Biochemist: The target is the acyl carrier protein of Treponema pallidum subsp. pallidum: MDELFLRMRALVAEKLEVEEASITLDSSFRGDLGADSLDTYELVYAIEEEMGITIPDEKANEFETVRDAYEFIKSKVT

The starting antibody Fv, numbered sequentially along each chain, is: VH: QVQLVQSGAEVKKPGASVKVSCKAFGYTFTGYRMHWVRQAPGQGLEWVGWINADSGATNYAQKFQGRVTMTRDTSISTAYMELSRLRSDDTAVYYCARLVREIRALDIWGQGTMVTVSS VL: DIQMTQSPSSVSASVGDRVTIACRASESVDNYLNWYQQRPGKAPQLLIYAASSLQSGVPSRFSGSGSGTDFTLTINSLQPEDFATYYCQQHRYFPTTFGGGTKLEIK

Folding the sequences together gives this model.
């Protein structure tokens, strides 16, 4: 299991108040995980703090699935 | 005047199903999650699960996985909780409660629906 | 699941007394801790959110404190309408969990 994915999954579970084990790369933030606009803001902020990166608002608005966020974060943390 | 009004009391036999409704008034229904919490007679509060009123996404406590289904009808601002294969220890008052995500708290509760399961 | 332990399970006190109720989480929930009041035969009502923030319309004699694992609800100058059961709830981690409740009885 990829350590980055596991760390991201734990953050998503905490911020969206969903069961951690149910989160997959194909999970949609809105449709599957029940995220709203405030959740998105909180989640992006938590990822920035945890990973030490900056996620431009424009890019964050493009994230529809967990995979979208994971691939972006992976590209930034090498 | 923000309020949640639930359907009336139900008496069911073991093995049956029950569907409780929760109608929202005075706020934008799709802007919030709806939680369901139950309370057996003389007991504490037990969380059942939530539904996102906008997307329809749900998450259930493990104890109820496979027996509970939460739905909503946005055209009439109503959330539903259906519990199947009822048994006597499902006897409880079932509450709906609105979650305010910004504060992570249940700020408005329905009046409760008593569900009695007996043979 | 995070276990929420309330103490005491019940307390008797007189009007005008100061009452303190404790809630302990099995692991840190930061400040994601709520308090609810449930009067006999009624639905719970939100008193305090985020450990210490008073919900609108709640009398100032109620206060909350703590963070992490140890939290306290305090009622200063107890009134007759305060006899009820009080529940804490953590809302940091799935599944959200409630304490077992503290029943406050007026002597």
């Amino acid at each position: 299991m990829d350590e980055l994915f596991l760390r991201m999954r734990a953050l998503v579970a905490e911020k969206l108040e969903v069961e951690e084990a149910s989160i997959t790369l194909d999970s949609s933030f809105r449709g599957d995980l029940g995220a709203d606009s405030l959740d998105t803001y909180e989640l992006v902020y938590a990822i920035e703090e945890e990973m030490g990166i900056t996620i431009p608002d424009e890019k964050a608005n493009e994230f529809e699935t967990v995979r979208d966020a994971y691939e972006f974060i992976k590209s930034k943390v090498t | 005047q923000v309020q949640l009004v639930q359907s009336g009391a139900e008496v069911k036999k073991p093995g049956a199903s029950v569907k409780v409704s929760c109608k929202a008034f005075g706020y934008t229904f799709t802007g919030y999650r709806m939680h369901w919490v139950r309370q057996a007679p003389g007991q504490g509060l037990e969380w059942v699960g939530w539904i996102n009123a906008d997307s329809g996404a749900t998450n259930y406590a493990q104890k109820f996985q496979g027996r509970v289904t939460m739905t909503r009808d946005t055209s009439i601002s109503t959330a539903y909780m259906e519990l199947s294969r009822l048994r006597s220890d499902d006897t409880a008052v079932y509450y709906c409660a609105r979650l305010v995500r910004e504060i992570r708290a249940l700020d408005i509760w329905g009046q409760g629906t008593m569900v009695t399961v007996s043979s | 699941d995070i276990q929420m332990t309330q103490s005491p399970s019940s307390v008797s006190a007189s009007v005008g007394d100061r009452v303190t109720i404790a809630c302990r989480a099995s692991e840190s929930v930061d400040n994601y801790l709520n308090w609810y009041q449930q009067r006999p035969g009624k639905a719970p009502q939100l008193l305090i959110y985020a450990a210490s923030s008073l919900q609108s319309g709640v009398p100032s004699r109620f206060s909350g404190s703590g963070s992490g694992t140890d939290f306290t609800l305090t009622i200063n100058s107890l009134q007759p309408e305060d006899f009820a059961t009080y529940y804490c709830q953590q809302h940091r981690y799935f599944p959200t969990t409630f304490g077992g409740g503290t029943k406050l009885e007026i002597k």

Structural biologist: All the structures and binding effects we discuss are computed predictions, and none has been measured.

Biochemist: What does the light-chain edit L:Y93->R do?

Structural biologist: L:Y93, in CDR-L3, rests against target E14. With arginine there, the design is expected to be a weaker binder, so the start remains the incumbent. The arginine finds no lasting partner, and heavy-chain H:R33 loses its salt bridge to target E17 and its hydrogen bond to the target's G34 backbone. The cost may come from that wider disturbance.

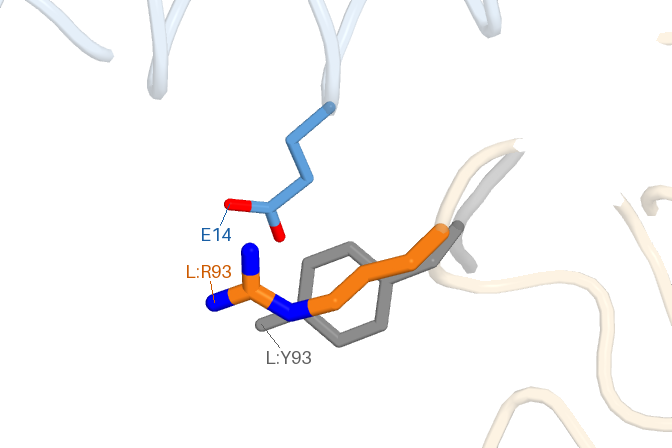
L:Y93->R beside target E14, with the old side chain gray, the new one orange and target residues blue. Here and below, any dashes link polar atoms that lie close in one sampled model; only those that persist from model to model count as bonds in the text.

Biochemist: What about H:W50->D?

Structural biologist: This CDR-H2 tryptophan lies against target V18 and hydrogen-bonds to the E17 backbone. The modelled interface deteriorates sharply, and the antibody can no longer be placed reliably. Aspartate probably fails because it removes a broad nonpolar surface and brings negative charge to an acidic loop.

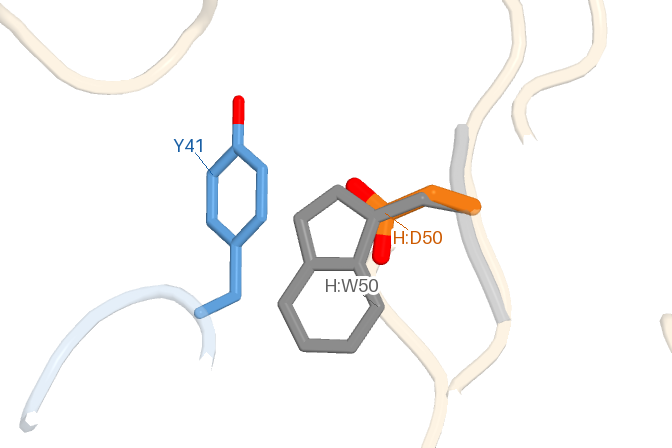
H:W50->D with target Y41, the earlier binder superposed on the new pose.

Biochemist: And H:E102->L, in CDR-H3?

Structural biologist: The glutamate leans on target L38. The edit is computed to be neutral and is not kept. Leucine only grazes target L38 and E42. H:R101 gains contact with target L16, but light-chain packing on target E14 and the bond from H:R33 to target G34 are lost. A hydrophobic side chain apparently finds little to bury here.

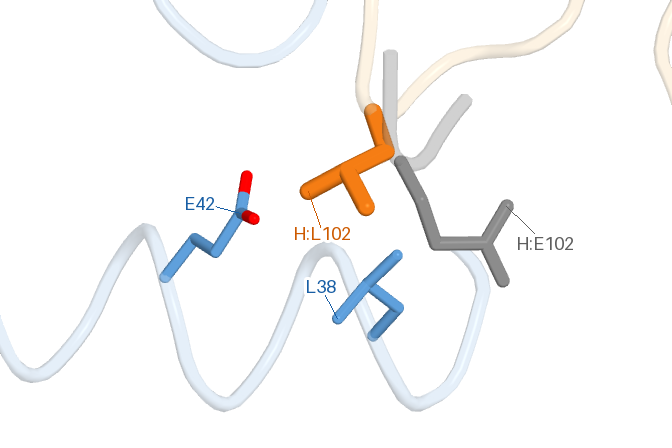
H:E102->L with target L38 and E42.

Biochemist: How does L:D30->S fare?

Structural biologist: L:D30, in CDR-L1, sits near the like charge of target E14. The modelled interaction stays about the same, so the aspartate remains. Serine makes no persistent contact, and L:R92 stops packing against target E14. The repulsion may be too mild for its removal to matter.

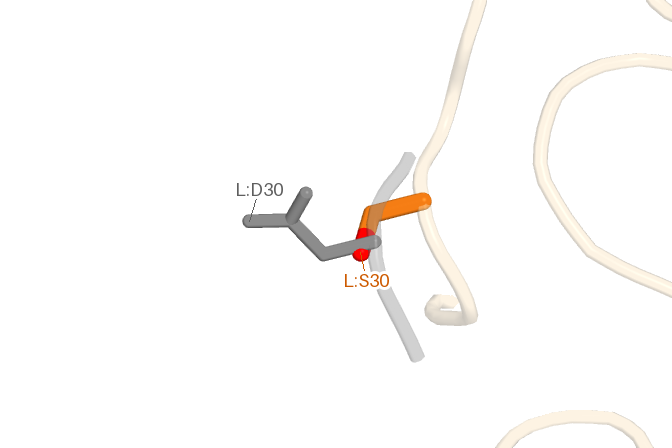
The site of L:D30->S, with no target residue near enough to draw.

Biochemist: What happens with L:F94->Y?

Structural biologist: This CDR-L3 ring lies across target E17, V18 and E19. The edit is computed to be strongly unfavorable, and no dependable binding pose emerges. Tyrosine adds only a hydroxyl, which suggests that the site lacks either the room or a partner for a polar group.

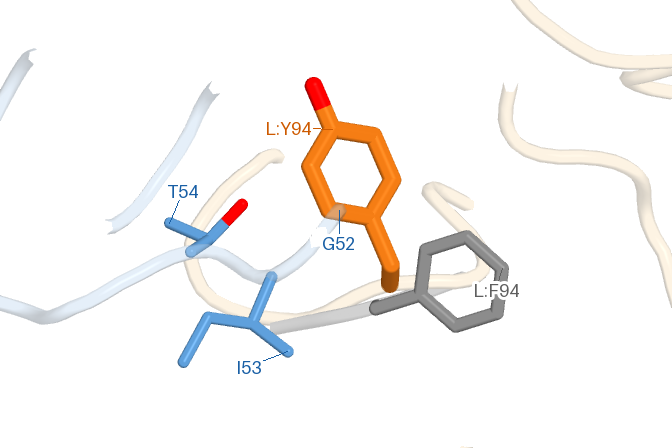
L:F94->Y with target G52, I53 and T54, the earlier binder superposed on the new pose.

Biochemist: And H:N59->Y, in CDR-H2?

Structural biologist: The asparagine touches target V18 and hydrogen-bonds to the E19 backbone. The design is expected to bind about as well as the incumbent, which stays. Tyrosine covers target V18 and E19 and bonds to S22 and the D32 backbone. Contacts with target K15 appear elsewhere, while H:R33 loses its bond to target G34. The contacts don't explain why these additions bring no gain.

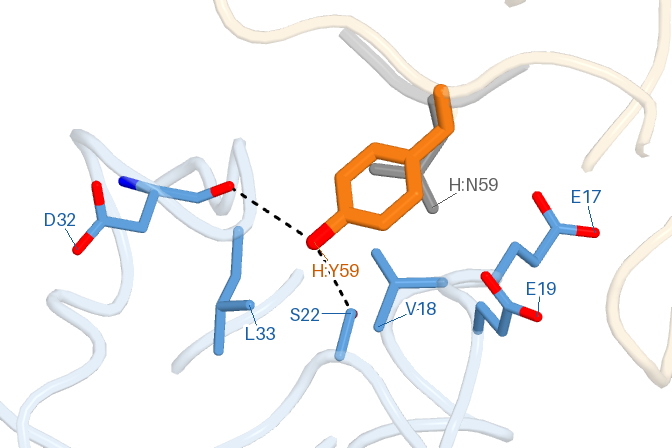
H:N59->Y with target V18, E19, S22 and D32.

Biochemist: What does H:R101->K do?

Structural biologist: This CDR-H3 arginine forms salt bridges with target E17 and D39 and bonds to the K15 backbone. The modelled interaction is essentially unchanged, and arginine is retained. Lysine pairs with target D36 and D39, and H:R33 also reaches that D39. With acids so plentiful here, either cation seems able to find partners.

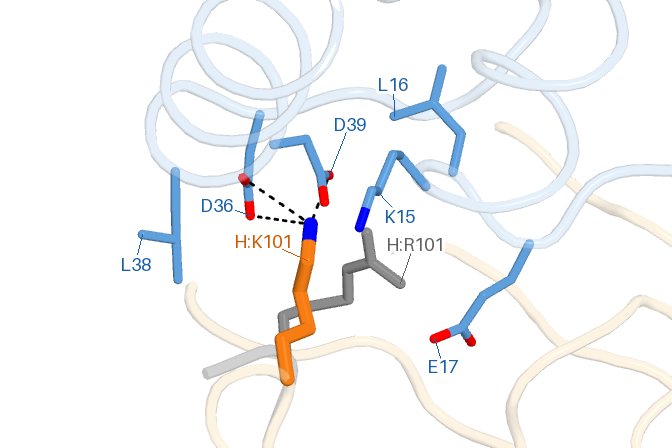
H:R101->K with target K15, E17, D36 and D39.

Biochemist: How about L:H91->L?

Structural biologist: The histidine, in CDR-L3, touches target E17 and hydrogen-bonds to it. The modelled interaction gets much weaker, leaving the pose uncertain. Leucine cannot donate a hydrogen bond, so it probably leaves that carboxylate poorly satisfied beside a nonpolar group.

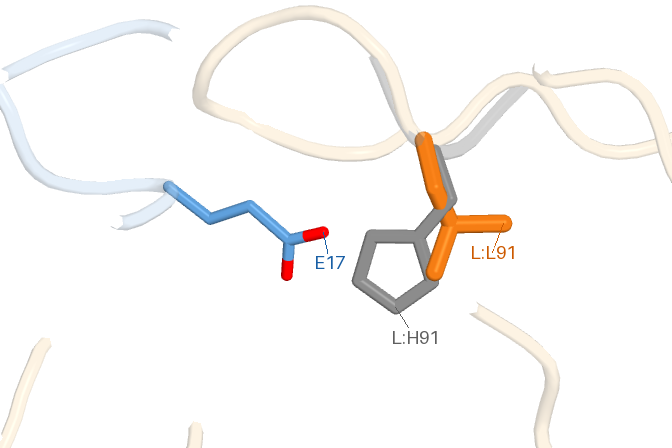
L:H91->L with target E17.

Biochemist: And H:R101->T?

Structural biologist: This again replaces the arginine that engages target K15, E17 and D39. The design is expected to be a weaker binder, with no trustworthy pose to inspect. Since lysine is tolerated, the likely need is a positive charge on a long side chain, and threonine has neither charge nor reach.

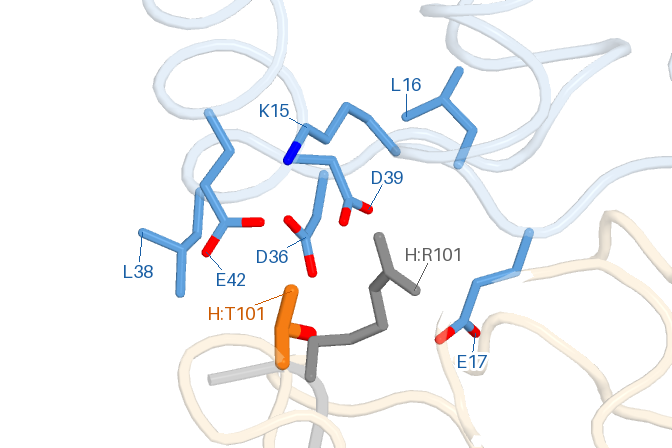
H:R101->T with target K15, E17, D39 and E42.

Biochemist: What comes of H:D54->Q?

Structural biologist: H:D54, in CDR-H2, forms a salt bridge with target R30. The modelled interface probably deteriorates, though that is uncertain, and the edit is dropped. Glutamine only brushes target R30, and light-chain packing on target E14 disappears, although H:R33 gains a bridge to target D39. A neutral amide is plausibly a poorer partner for arginine.

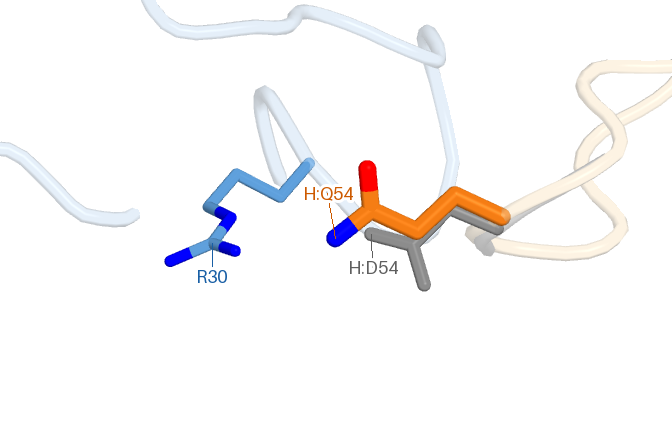
H:D54->Q with target R30.

Biochemist: What does L:F94->D do?

Structural biologist: This again replaces the phenylalanine covering target E17, V18 and E19. The design is expected to be a far weaker binder, and its position on the target becomes uncertain. Aspartate removes the ring and would put a negative charge beside two target glutamates. Together with the tyrosine result, this suggests that the site needs a nonpolar side chain.

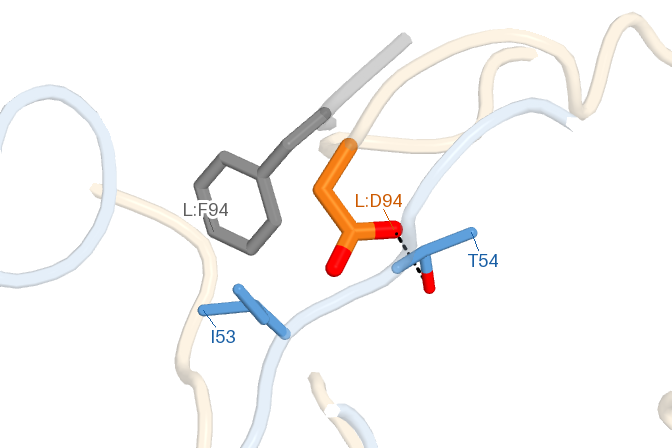
L:F94->D with target I53 and T54, the earlier binder superposed on the new pose.

Biochemist: And H:A57->S, in CDR-H2?

Structural biologist: The alanine skims target R30, G31, D32 and G34. The edit is computed to make little difference, so alanine stays. Serine bonds to the target's G34 backbone, but H:R33 loses its own bond there, L:H91 its bond to target E17, and L:R92 its packing on target E14. Gain and losses may cancel.

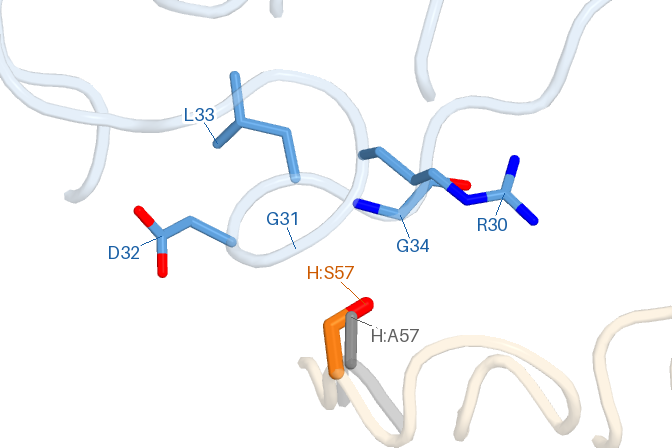
H:A57->S with target R30 through G34.

Biochemist: What about H:S55->N?

Structural biologist: This CDR-H2 serine sits against target R30. With asparagine, the modelled interaction gets weaker. The new residue bonds to the target's R30 backbone and H:R33 gains a bridge to target D39. However, H:R33 lets go of target G34, H:W50 of target V18, and H:E102 of target L38. The longer side chain may nudge its neighbors out of position.

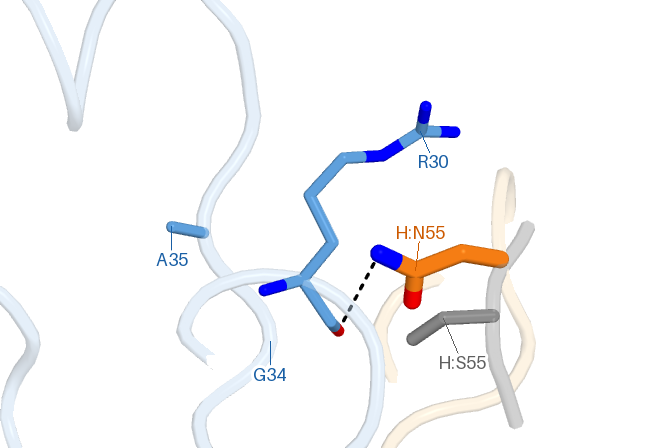
H:S55->N with target R30, G34 and A35.

Biochemist: How does H:L99->R fare?

Structural biologist: The leucine, in CDR-H3, hardly reaches target E17. The modelled interface improves, and this design becomes the incumbent. Arginine forms a salt bridge with target E17, probably helping by putting a complementary charge where leucine offers little. L:Y32 also engages target E14, and H:R104 shifts its packing from target E17 to K15, while H:E102 and L:Y93 lose their packing contacts.

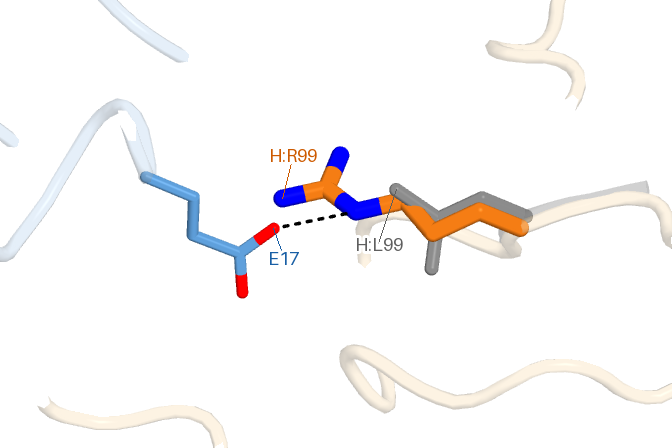
H:L99->R with target E17.

Biochemist: On that background, what does H:S55->T do?

Structural biologist: Here the serine both touches target R30 and bonds to its backbone. The modelled interaction holds level, and the incumbent stands. Threonine keeps the packing without the bond, while H:R101 picks up target L38 and E42. Taken with the asparagine result, this suggests that a short hydroxyl side chain suits the position.

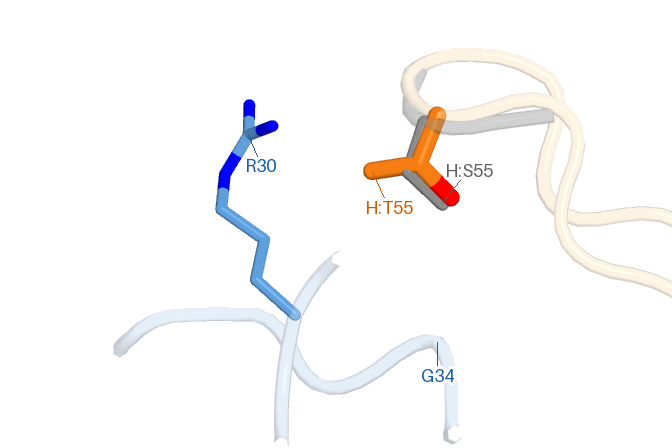
H:S55->T with target R30 and G34.

Biochemist: And L:H91->R?

Structural biologist: In the incumbent, the histidine hydrogen-bonds to target E17. The edit is computed to be roughly neutral and is not carried forward. Arginine makes a salt bridge to that glutamate and H:W50 gains target G34, but contacts with target D36 and K15 are lost elsewhere. Given the leucine result, a hydrogen-bond donor seems to matter here more than a full charge.

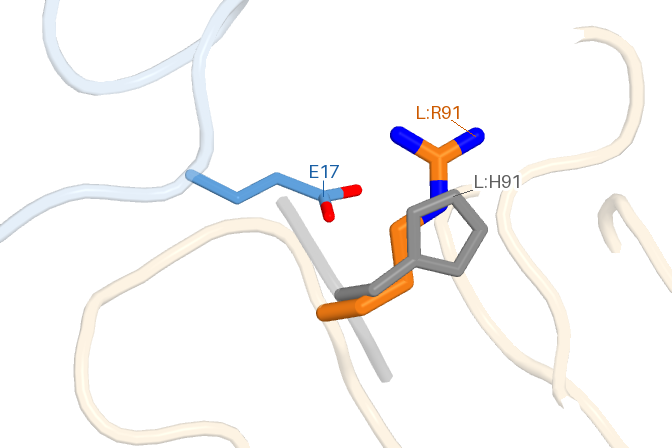
L:H91->R with target E17.

Biochemist: What happens with H:N52->S?

Structural biologist: This CDR-H2 asparagine presses on target G34 and bonds to its backbone. The design is expected to be a stronger binder and takes over as incumbent. Serine makes only faint contact with target G34, but H:W50 now settles against that glycine and H:A57 against target D32. A smaller side chain may let the loop fit more closely, outweighing the lost bond.

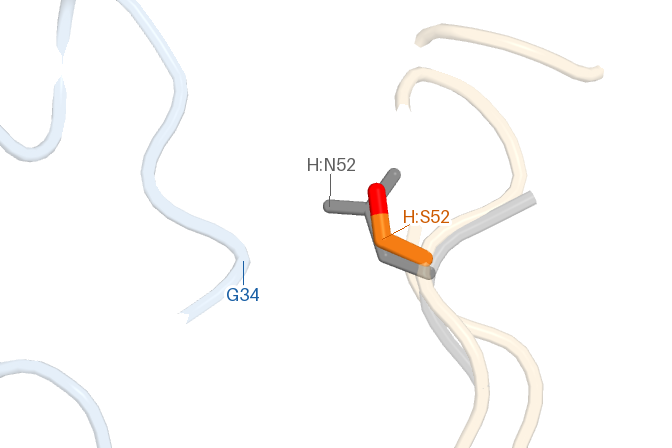
H:N52->S with target G34.

Biochemist: How about L:Y32->I?

Structural biologist: The tyrosine, in CDR-L1, hydrogen-bonds to target E14 and K15 and rests on the former. The edit is computed to be favorable and is kept. Isoleucine has no stable target contact. H:R104 gives up target K15 and E42, while both it and L:F94 regain packing on target E17. Removing the ring may let the binder settle around that glutamate, though the contacts alone don't establish this.

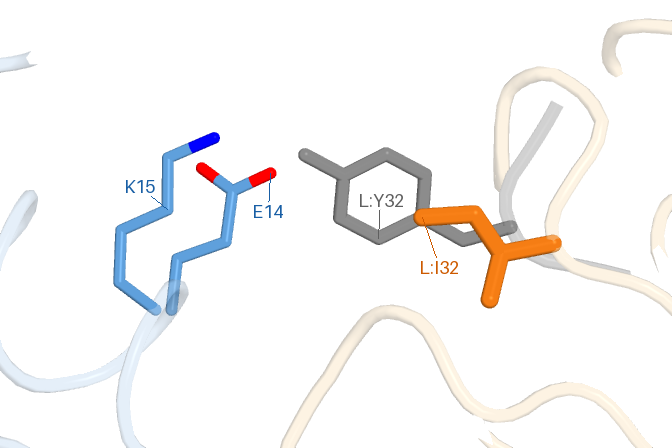
L:Y32->I with target E14 and K15.

Biochemist: Which design comes out best overall?

Structural biologist: The one carrying H:N52->S/H:L99->R/L:Y32->I. It is expected to be a much stronger binder than the start, and its interface is predicted with moderate confidence. Its sequence is: VH: QVQLVQSGAEVKKPGASVKVSCKAFGYTFTGYRMHWVRQAPGQGLEWVGWISADSGATNYAQKFQGRVTMTRDTSISTAYMELSRLRSDDTAVYYCARRVREIRALDIWGQGTMVTVSS VL: DIQMTQSPSSVSASVGDRVTIACRASESVDNILNWYQQRPGKAPQLLIYAASSLQSGVPSRFSGSGSGTDFTLTINSLQPEDFATYYCQQHRYFPTTFGGGTKLEIK

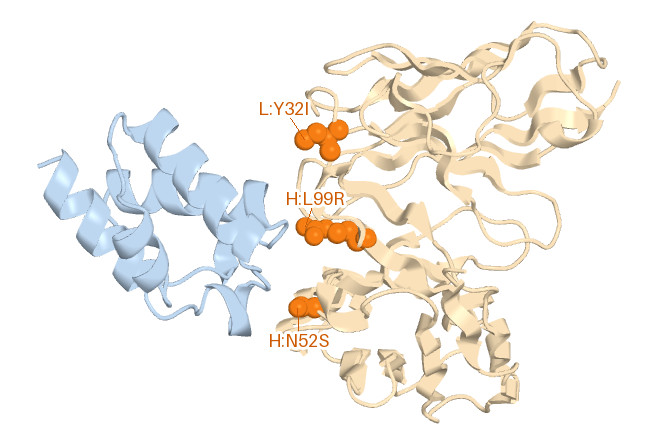
The whole final complex, with the target pale blue, the binder pale orange and the side chains that differ from the start as orange spheres.

Biochemist: So what does this target want from a binder?

Structural biologist: The predictions favor positive charges and hydrogen-bond donors gathered around target E17, supplied by H:R33, H:R99, H:R104 and histidine or arginine at L:91. They also favor a long cation at H:101 facing target D39, and probably an acid at H:54 for target R30. Beside this charged center, H:W50 and L:F94 provide aromatic cover for the target's loop around V18.

Near target R30 to G34, the models prefer compact residues, with serine at H:52 and serine or threonine at H:55. At L:32 they prefer isoleucine to tyrosine, even at the cost of direct hydrogen bonds.

They disfavor aspartate in place of either H:W50 or L:F94, an added hydroxyl at L:94, leucine at L:91, threonine at H:101 and asparagine at H:55. Positive charge also needs careful placement, even on so acidic a target: arginine is computed to be favorable at H:99, where it reaches a carboxylate that leucine leaves almost untouched, and unfavorable at L:93, where it finds no partner.